The surface the binder covers on UPF0235 protein D5R99_09270 is built from short stretches of helix, the loops beside them and the C-terminal tail. It mixes leucines, isoleucines and prolines with glycines and several negatively charged aspartates.

The target sequence: MPSFKDAISQTADGIEIAVEVIPGSRMQKFPTGYNAWRNTIGISVTAPPAGGRANAMVISLVADVLGIPRSMVRIVSGHQARRKTIGITGTDLDDVLPLLGFAPDNSDIT

The binder is a 121-residue nanobody, which starts as: QWQLVESGGGLVQAGGSLRLSCTASGREFGSYAMGWYRQTAGNEREWVAFILNTGRTNYADSVKGRFTISRDNAKNTVYLQMNSLKPEDTAVYYCARWEFRKKIKRIKRYWGQGTPVTVSS

Folding the sequences together gives this model.
Amino acid sequence: MPSFKDAISQTADGIEIAVEVIPGSRMQKFPTGYNAWRNTIGISVTAPPAGGRANAMVISLVADVLGIPRSMVRIVSGHQARRKTIGITGTDLDDVLPLLGFAPDNSDIT
Amino acid sequence: QWQLVESGGGLVQAGGSLRLSCTASGREFGSYAMGWYRQTAGNEREWVAFILNTGRTNYADSVKGRFTISRDNAKNTVYLQMNSLKPEDTAVYYCARWEFRKKIKRIKRYWGQGTPVTVSS
Repeated sequence: MPSFKDAISQTADGIEIAVEVIPGSRMQKFPTGYNAWRNTIGISVTAPPAGGRANAMVISLVADVLGIPRSMVRIVSGHQARRKTIGITGTDLDDVLPLLGFAPDNSDIT
Repeated sequence: QWQLVESGGGLVQAGGSLRLSCTASGREFGSYAMGWYRQTAGNEREWVAFILNTGRTNYADSVKGRFTISRDNAKNTVYLQMNSLKPEDTAVYYCARWEFRKKIKRIKRYWGQGTPVTVSS
């Protein structure tokens, strides 16, 4: 069964998150849920869907939620699309999942 | 230097309640996230609950409806109210905190020393 963990992958220096942007929302919110059909985590921004303003808001919102500088967050792909891949350095999967409000993986490395 | 100090563990009969506290000393509280894990003899560490700096909470399925996590930022303290306790809840309970460390540019997870909870049948 698909789960939100399928939208997040570990990289050599961080993680990547598959997101779907809900543009023109009344409020900024991340995460807004998991779409199992698209395998994406929702993110709401107030900017229109096109152009750099939506991307800048996505980067700022993700950084704010994680409590990290914006420079550690980037758009990896989908700059002009609603479905984007967000790259985050300086973390790994086990440390980021609780910060996003998801149950962490209990496979422990002591 | 900063520490997490748990308290409130002990021996309680099944069906009873305990309230665990975790106080962060020497630092601002409420920056990121805090939570509770538990570990039984047999080596599995199990996530129990967490609370984000936004106030959003989440719980393991095994404790939903029985446990409530809350925070008091003025006291630098997170609480775990454990009601309707079962023998299966017997474990050492560890407080955890997630913090961004600017010096190393990483999110790090910090642990307390643990507070034992025993639920007798």

All structures and binding outcomes here are computed, and none has been checked by experiment. Each trial edits the parent sequence, meaning the best design so far, and is compared with it. Numbering runs sequentially along each chain rather than following an antibody scheme, and CDR1, CDR2 and CDR3 are the binder's variable loops.

## Trial 1: Y32H/F100H

Aromatic residues in CDR1 and CDR3 both become the smaller, more polar histidine. The starting design has no reliable placement on the target, so their contacts are unknown. The predicted effect of Y32H/F100H on binding is negative. The variant cannot be placed either, leaving the loss unexplained.

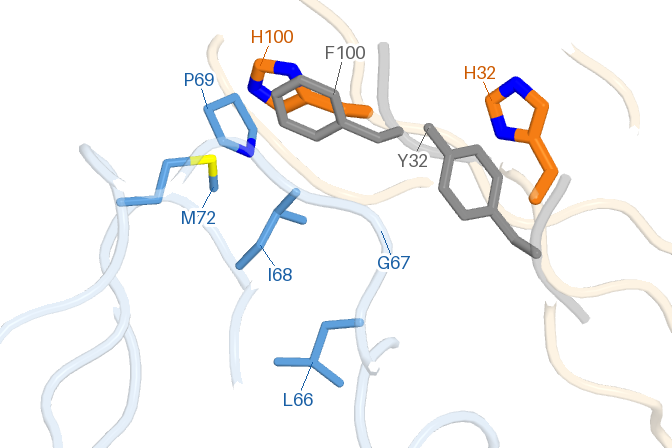
Y32H and F100H near target L66, I68, P69 and M72, with old side chains gray, new ones orange and target residues blue. In every panel, a dashed line is a polar contact in that particular model; some don't hold up in repeat predictions, and the text doesn't count them.

## Trial 2: I107L/R109K

These CDR3 edits move a hydrocarbon branch and trade one positive side chain for another. Should they be adopted, the target is expected to be held about equally tightly. The binding position remains uncertain, and the parent sequence stays.

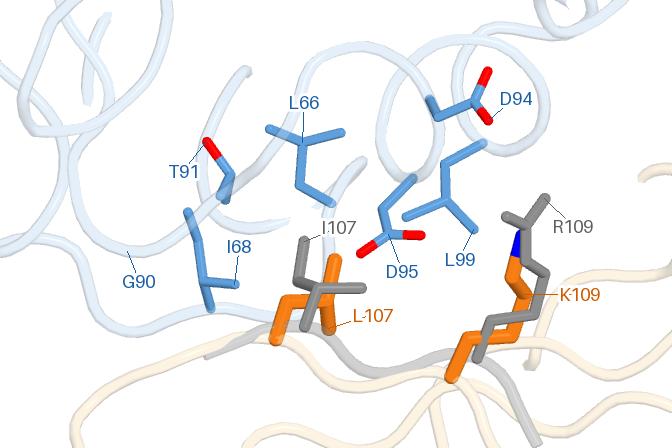
I107L and R109K near target I68, T91, D95 and L99.

## Trial 3: F100M/R109S

In CDR3, a flexible methionine replaces a ring, and a small serine replaces a charged arginine. On this prediction, F100M/R109S would make binding weaker. There are no trustworthy contacts to show why.

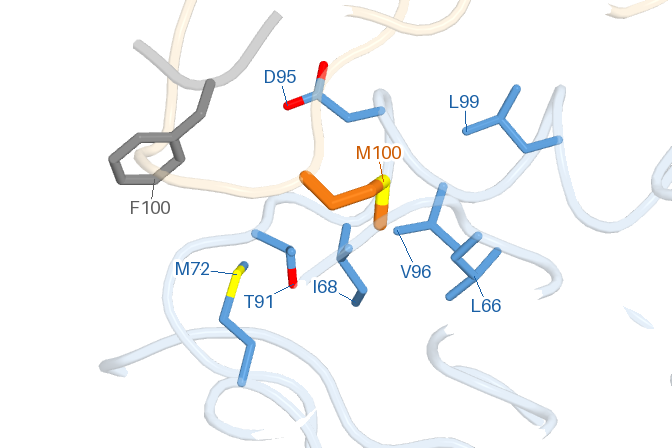
F100M near target I68, M72 and L99, with the old binder laid onto the new pose.

## Trial 4: A33W/R56V/W98F

CDR1 gains a large ring, CDR2 loses a positive charge, and a CDR3 ring shrinks. Once these edits are made, the binder is predicted to grip the target more loosely than the parent sequence does. It still lacks a clear docking position.

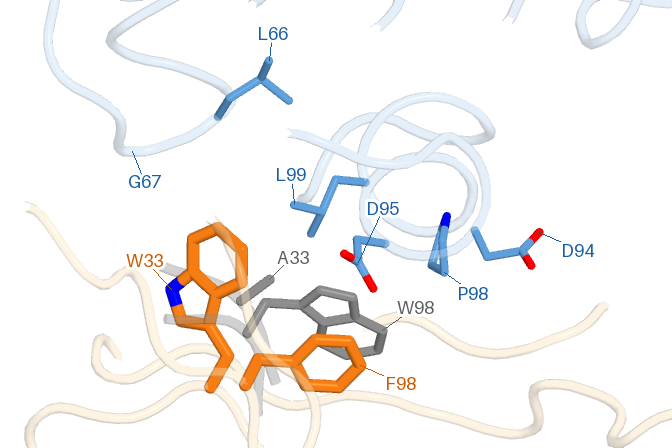
A33W and W98F near target L66, D95, P98 and L99.

## Trial 5: F50W/L52Y/R106W

Bulky aromatics go into two CDR2 positions and replace an arginine in CDR3. The computed effect on binding is negative. Large rings can bury a lot of surface, but these produce no well-defined interface.

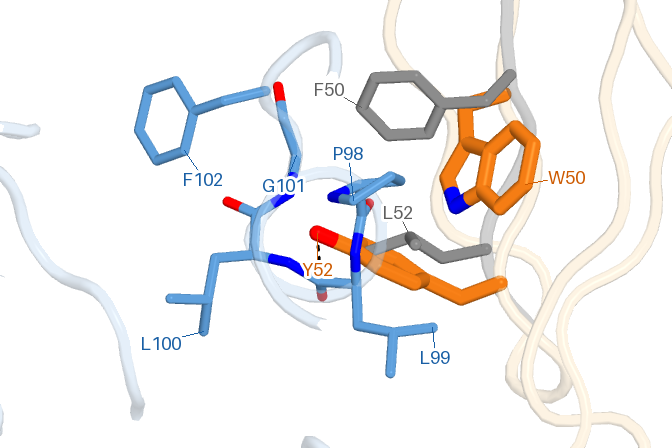
F50W and L52Y near target P98, L99, G101 and F102.

## Trial 6: R56D/R106N

A CDR2 arginine turns acidic and a CDR3 arginine turns neutral. Should the pair be adopted, the target is predicted to be held more weakly. With the complex still unresolved, the loss cannot be tied to any particular charge pairing.

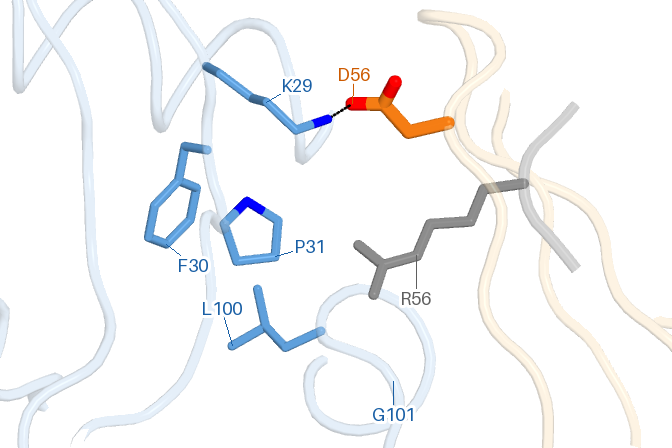
R56D near target K29, F30 and P31.

## Trial 7: R56D/W98L

The same CDR2 charge reversal now comes with a CDR3 tryptophan cut down to leucine. On this prediction, R56D/W98L would weaken binding. Neither structure is dependable enough to supply a reason.

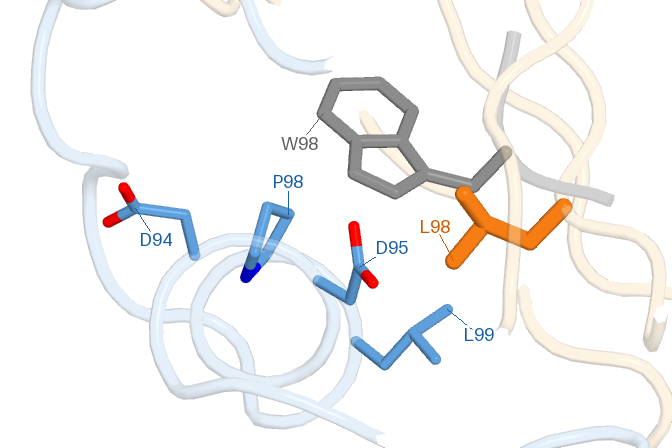
W98L near target D94, D95, P98 and L99.

## Trial 8: L52V/F100G

A CDR2 leucine shortens to valine, and CDR3 position 100 loses its side chain, which generally frees the backbone. With these edits made, the modelled grip is looser than that of the parent sequence. The placement stays in doubt, and the starting design is still the parent sequence.

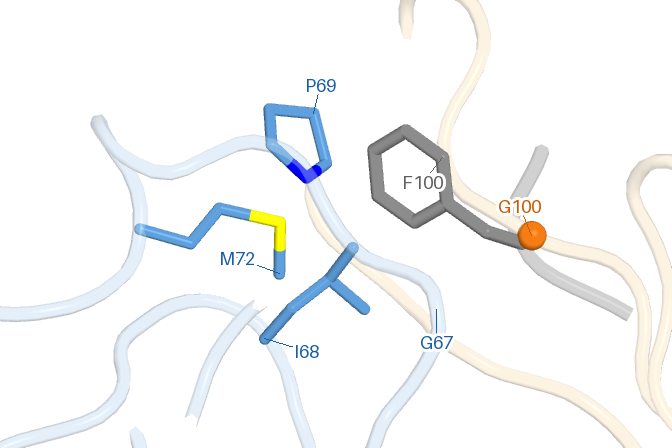
F100G near target G67, I68, P69 and M72.

## Trial 9: N53I/F100Y

A polar CDR2 asparagine becomes isoleucine, and the CDR3 phenylalanine gains a hydroxyl. Neither old residue has contacts that can be assigned. The predicted effect of N53I/F100Y on binding is positive, and both edits enter the parent sequence.

The binder now has a credible position. Its Y100 rests against target I68, P69 and M72, a nonpolar cluster well suited to a ring, while I53 only grazes the target from D64 to G67. Phenylalanine could presumably pack in much the same way, so the contacts do not reveal which edit matters more.

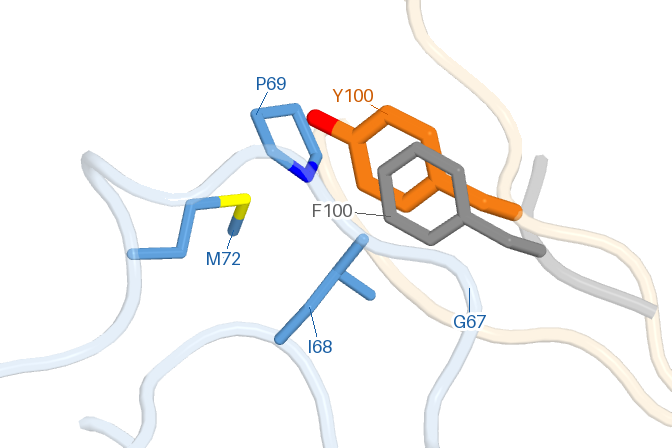
F100Y near target G67, I68, P69 and M72.

## Trial 10: R56D/W98L/I107L

In CDR2, R56 lies against the similarly charged target K29 and hydrogen bonds to the backbone of target F30 and P31. In CDR3, W98 hydrogen bonds to target D95 and presses against D95, P98 and L99. Binder I107 touches target I68 and L99 and shares a backbone hydrogen bond with G90. Should all three edits be adopted, the target is expected to be held far more tightly. They are carried forward.

The binder shifts. Its D56 only brushes target K29, L98 sits against target D95 and L99, and L107 meets target I68 and T91 while keeping the G90 bond. In the framework, W47 gains contact with target P98 and G101, and R45 gains a backbone hydrogen bond to target S107.

Relief of charge repulsion and less bulk at position 98 may let the binder seat better, though no edit is isolated. R56D/W98L lowers predicted binding in trial 7, and I107L is part of a neutral pair in trial 2, so their value seems to depend on the surrounding sequence.

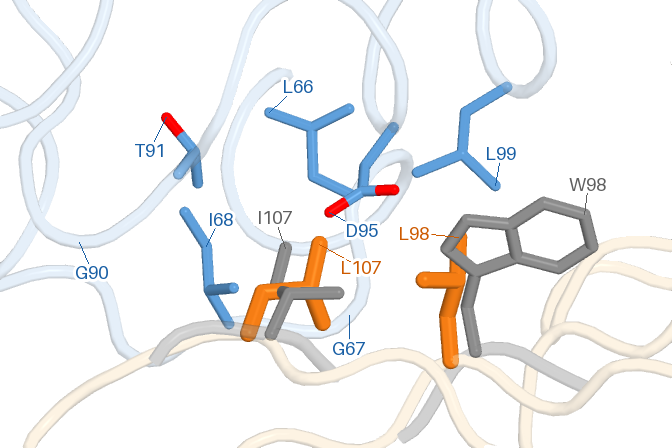
W98L and I107L near target I68, G90, T91, D95 and L99.

## Trial 11: L107S/R109M

In CDR3, L107 nestles against target I68 and T91, while R109 forms a salt bridge with target D95 and leans on target I109. On this prediction, L107S/R109M would make binding much weaker.

The serine keeps the backbone bond to target G90 but loses the packing. The methionine touches target D95 and makes a backbone hydrogen bond to it, but cannot pair with its charge. The binder also moves, and its W47 leaves target F102 and A103. Lost nonpolar contact and the missing salt bridge are both plausible causes.

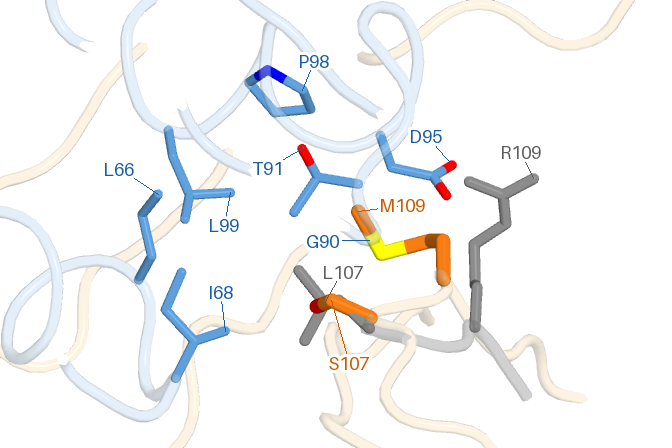
L107S and R109M near target I68, G90, T91 and D95.

## Trial 12: N58Y/L107F

Rings replace N58 in CDR2, which hydrogen bonds to the backbone of target P98 and L99 and touches G101, and L107 in CDR3, beside target I68 and T91. Once they are in, the binder is predicted to grip far more loosely than the parent sequence does. It no longer docks convincingly, perhaps because tyrosine cannot reproduce the bonds of the short asparagine.

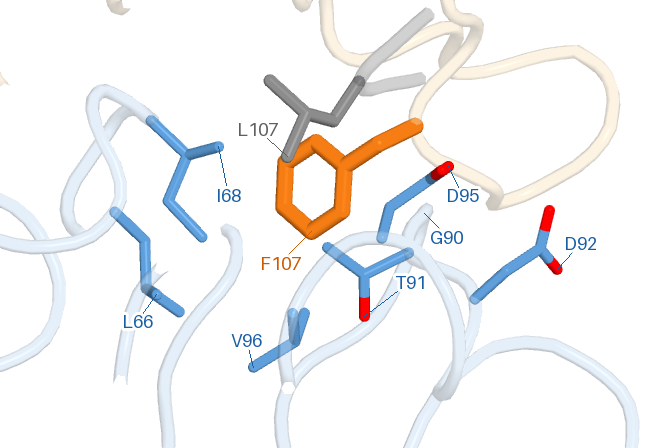
L107F near target I68, T91 and D95, with the variant laid onto the earlier design's pose.

## Trial 13: F50V/R109I

Branched hydrocarbons replace F50 in CDR2, which covers target P98 and L99, and R109 in CDR3, the partner of target D95. The computed effect on binding is strongly negative. No reliable complex remains. Valine probably covers less than the ring does, and isoleucine cannot form a salt bridge, so either could be responsible.

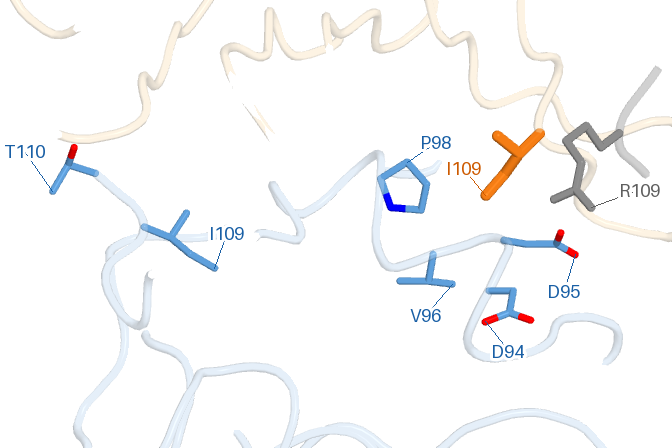
R109I near target D94, D95 and I109.

## Trial 14: A33I/F50H/R109L

A33 in CDR1 only just reaches target L99, while binder F50 lies over target P98 and L99 and R109 pairs with target D95. Should these edits be adopted, the target is expected to be held far more weakly. The placement becomes uncertain. As in trial 13, F50 and R109 are lost together, which suggests that at least one matters, although the larger residue at 33 could contribute.

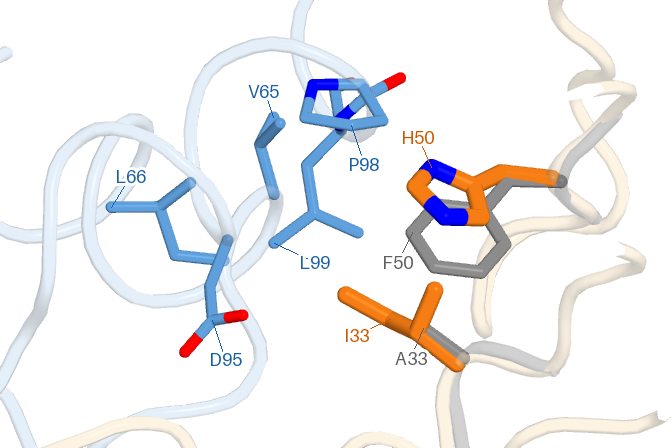
A33I and F50H near target L66, P98 and L99, with the variant overlaid on the earlier design's pose.

## Trial 15: L98I/L107T

Two CDR3 leucines change: L98, against target D95 and L99, and L107, against target I68 and T91. On this prediction, binding would be much weaker.

I98 keeps the same partners. T107 retains the target G90 bond and adds hydrogen bonds to target T91 and D95, but no longer reaches I68. Binder F50 also loses target L99. The new hydrogen bonds apparently do not repay the lost nonpolar packing, perhaps because polar groups must give up water to form them.

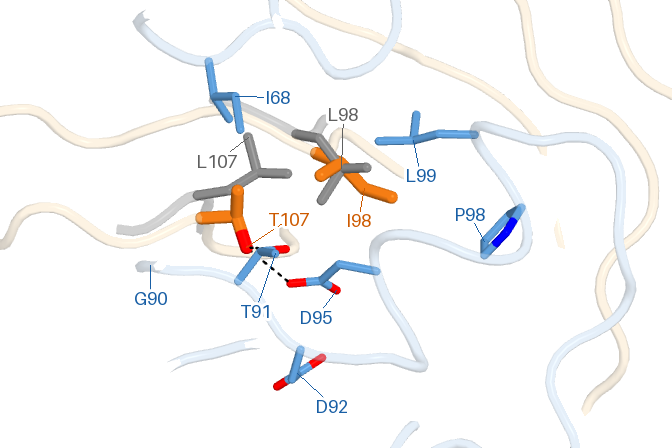
L98I and L107T near target I68, T91, D95 and L99.

## Trial 16: N58Y/R106L/L107K

Binder N58 bonds to the target backbone, and L107 contacts target I68 and T91. Its CDR3 neighbour R106 lies on target G90 and forms a salt bridge with D92. With all three replaced, the predicted grip is far looser than that of the parent sequence. The new contacts cannot be trusted, but removing polar partners and putting a charge beside target I68 could each be costly.

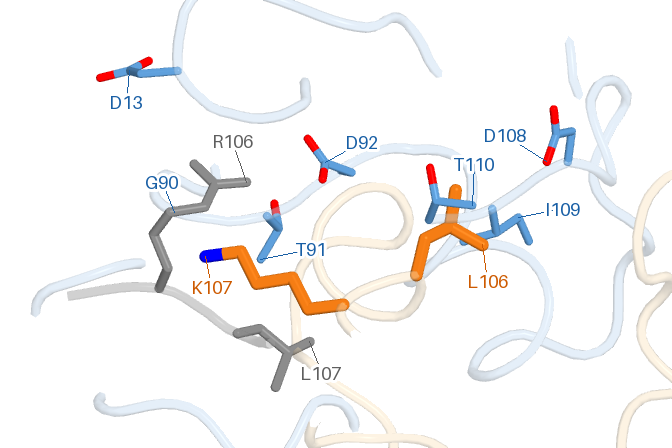
R106L and L107K near target G90, T91 and D92, with the variant laid onto the earlier design's pose.

## Trial 17: L52F/I53T/R106L

In CDR2, L52 touches target L99 and I53 skims target G67, while R106 in CDR3 pairs with target D92. The predicted effect of these edits on binding is strongly negative. The binder loses its defined position. R106L is shared with trial 16, making the salt bridge a suspect, though the CDR2 edits may matter too.

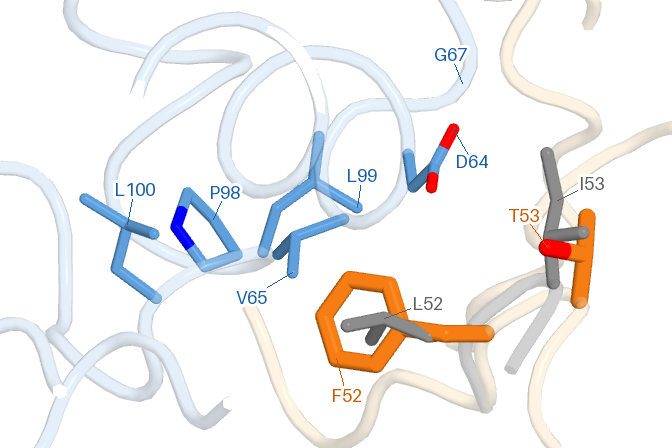
L52F and I53T near target V65, G67 and L99, with the variant overlaid on the earlier design's pose.

## Trial 18: A33H/Y100W

Both side chains grow: A33 in CDR1, which scarcely meets target L99, and Y100 in CDR3, which rests on target I68, P69 and M72. Should A33H/Y100W be adopted, the target is predicted to be held more tightly. Both edits join the parent sequence.

H33 fits against target L66 and L99 and hydrogen bonds to the L66 backbone. W100 keeps the tyrosine's partners and extends to target G90. Either or both may help by filling unused space, apparently outweighing the loss of binder R45's bond to target S107.

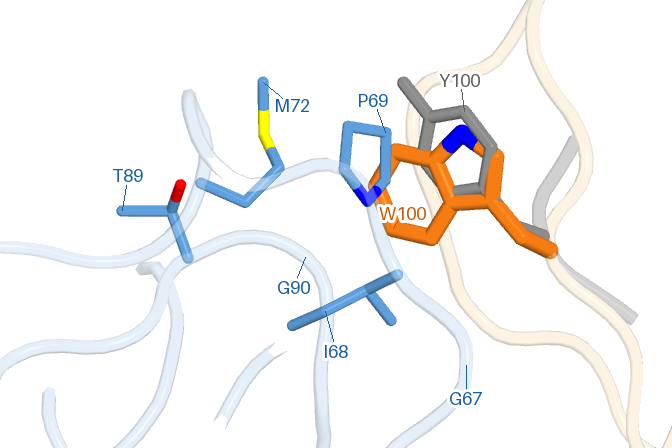
Y100W near target I68, P69, M72 and G90.

## Trial 19: L52I/L107F

L52 in CDR2, against target L99, becomes its isomer, and L107 in CDR3, against target I68 and T91, becomes aromatic. Once these edits are made, the binder is expected to grip more loosely than the parent sequence does, so they are dropped.

I52 still touches target L99. F107 keeps the leucine's contacts and adds target D95 and L99, while binder R106 loses its packing against target G90. The ring may crowd its neighbour, but the contacts do not clearly explain the decline.

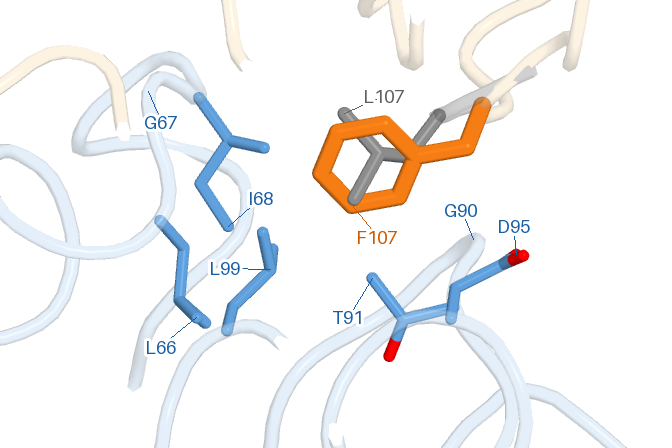
L107F near target I68, G90, T91, D95 and L99.

## What this target wants

The best design comes from trial 18. Relative to the start it carries A33H/N53I/R56D/W98L/F100W/I107L, with far better predicted binding and a confidently modelled interface.

Its sequence: QWQLVESGGGLVQAGGSLRLSCTASGREFGSYHMGWYRQTAGNEREWVAFILITGDTNYADSVKGRFTISRDNAKNTVYLQMNSLKPEDTAVYYCARLEWRKKIKRLKRYWGQGTPVTVSS

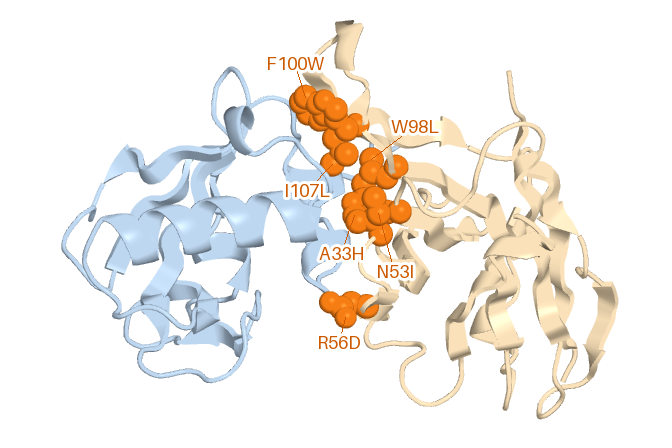
The whole final complex, with the target pale blue, the binder pale orange and side chains that differ from the start as orange spheres.

The predictions favor covering two nonpolar areas. Around target I68, P69 and M72, they favor a large aromatic at binder position 100, with leucine at 107 reaching target I68 and T91. Around target P98 and L99, the binder supplies hydrophobic W47, F50, L52 and L98, while H33 combines packing with a bond to the target L66 backbone. Framework Y37 and W111 cover I109 in the target's tail.

Polar partners complete the modelled interface: arginines at binder positions 106 and 109 for target D92 and D95, and asparagine at 58 for the target backbone.

The predictions disfavor polar, charged or aromatic residues at binder position 107, uncharged replacements for either arginine, tyrosine at 58, and smaller or more polar residues at 50. Because every trial combines edits, these preferences are inferred from patterns across variants rather than established one position at a time.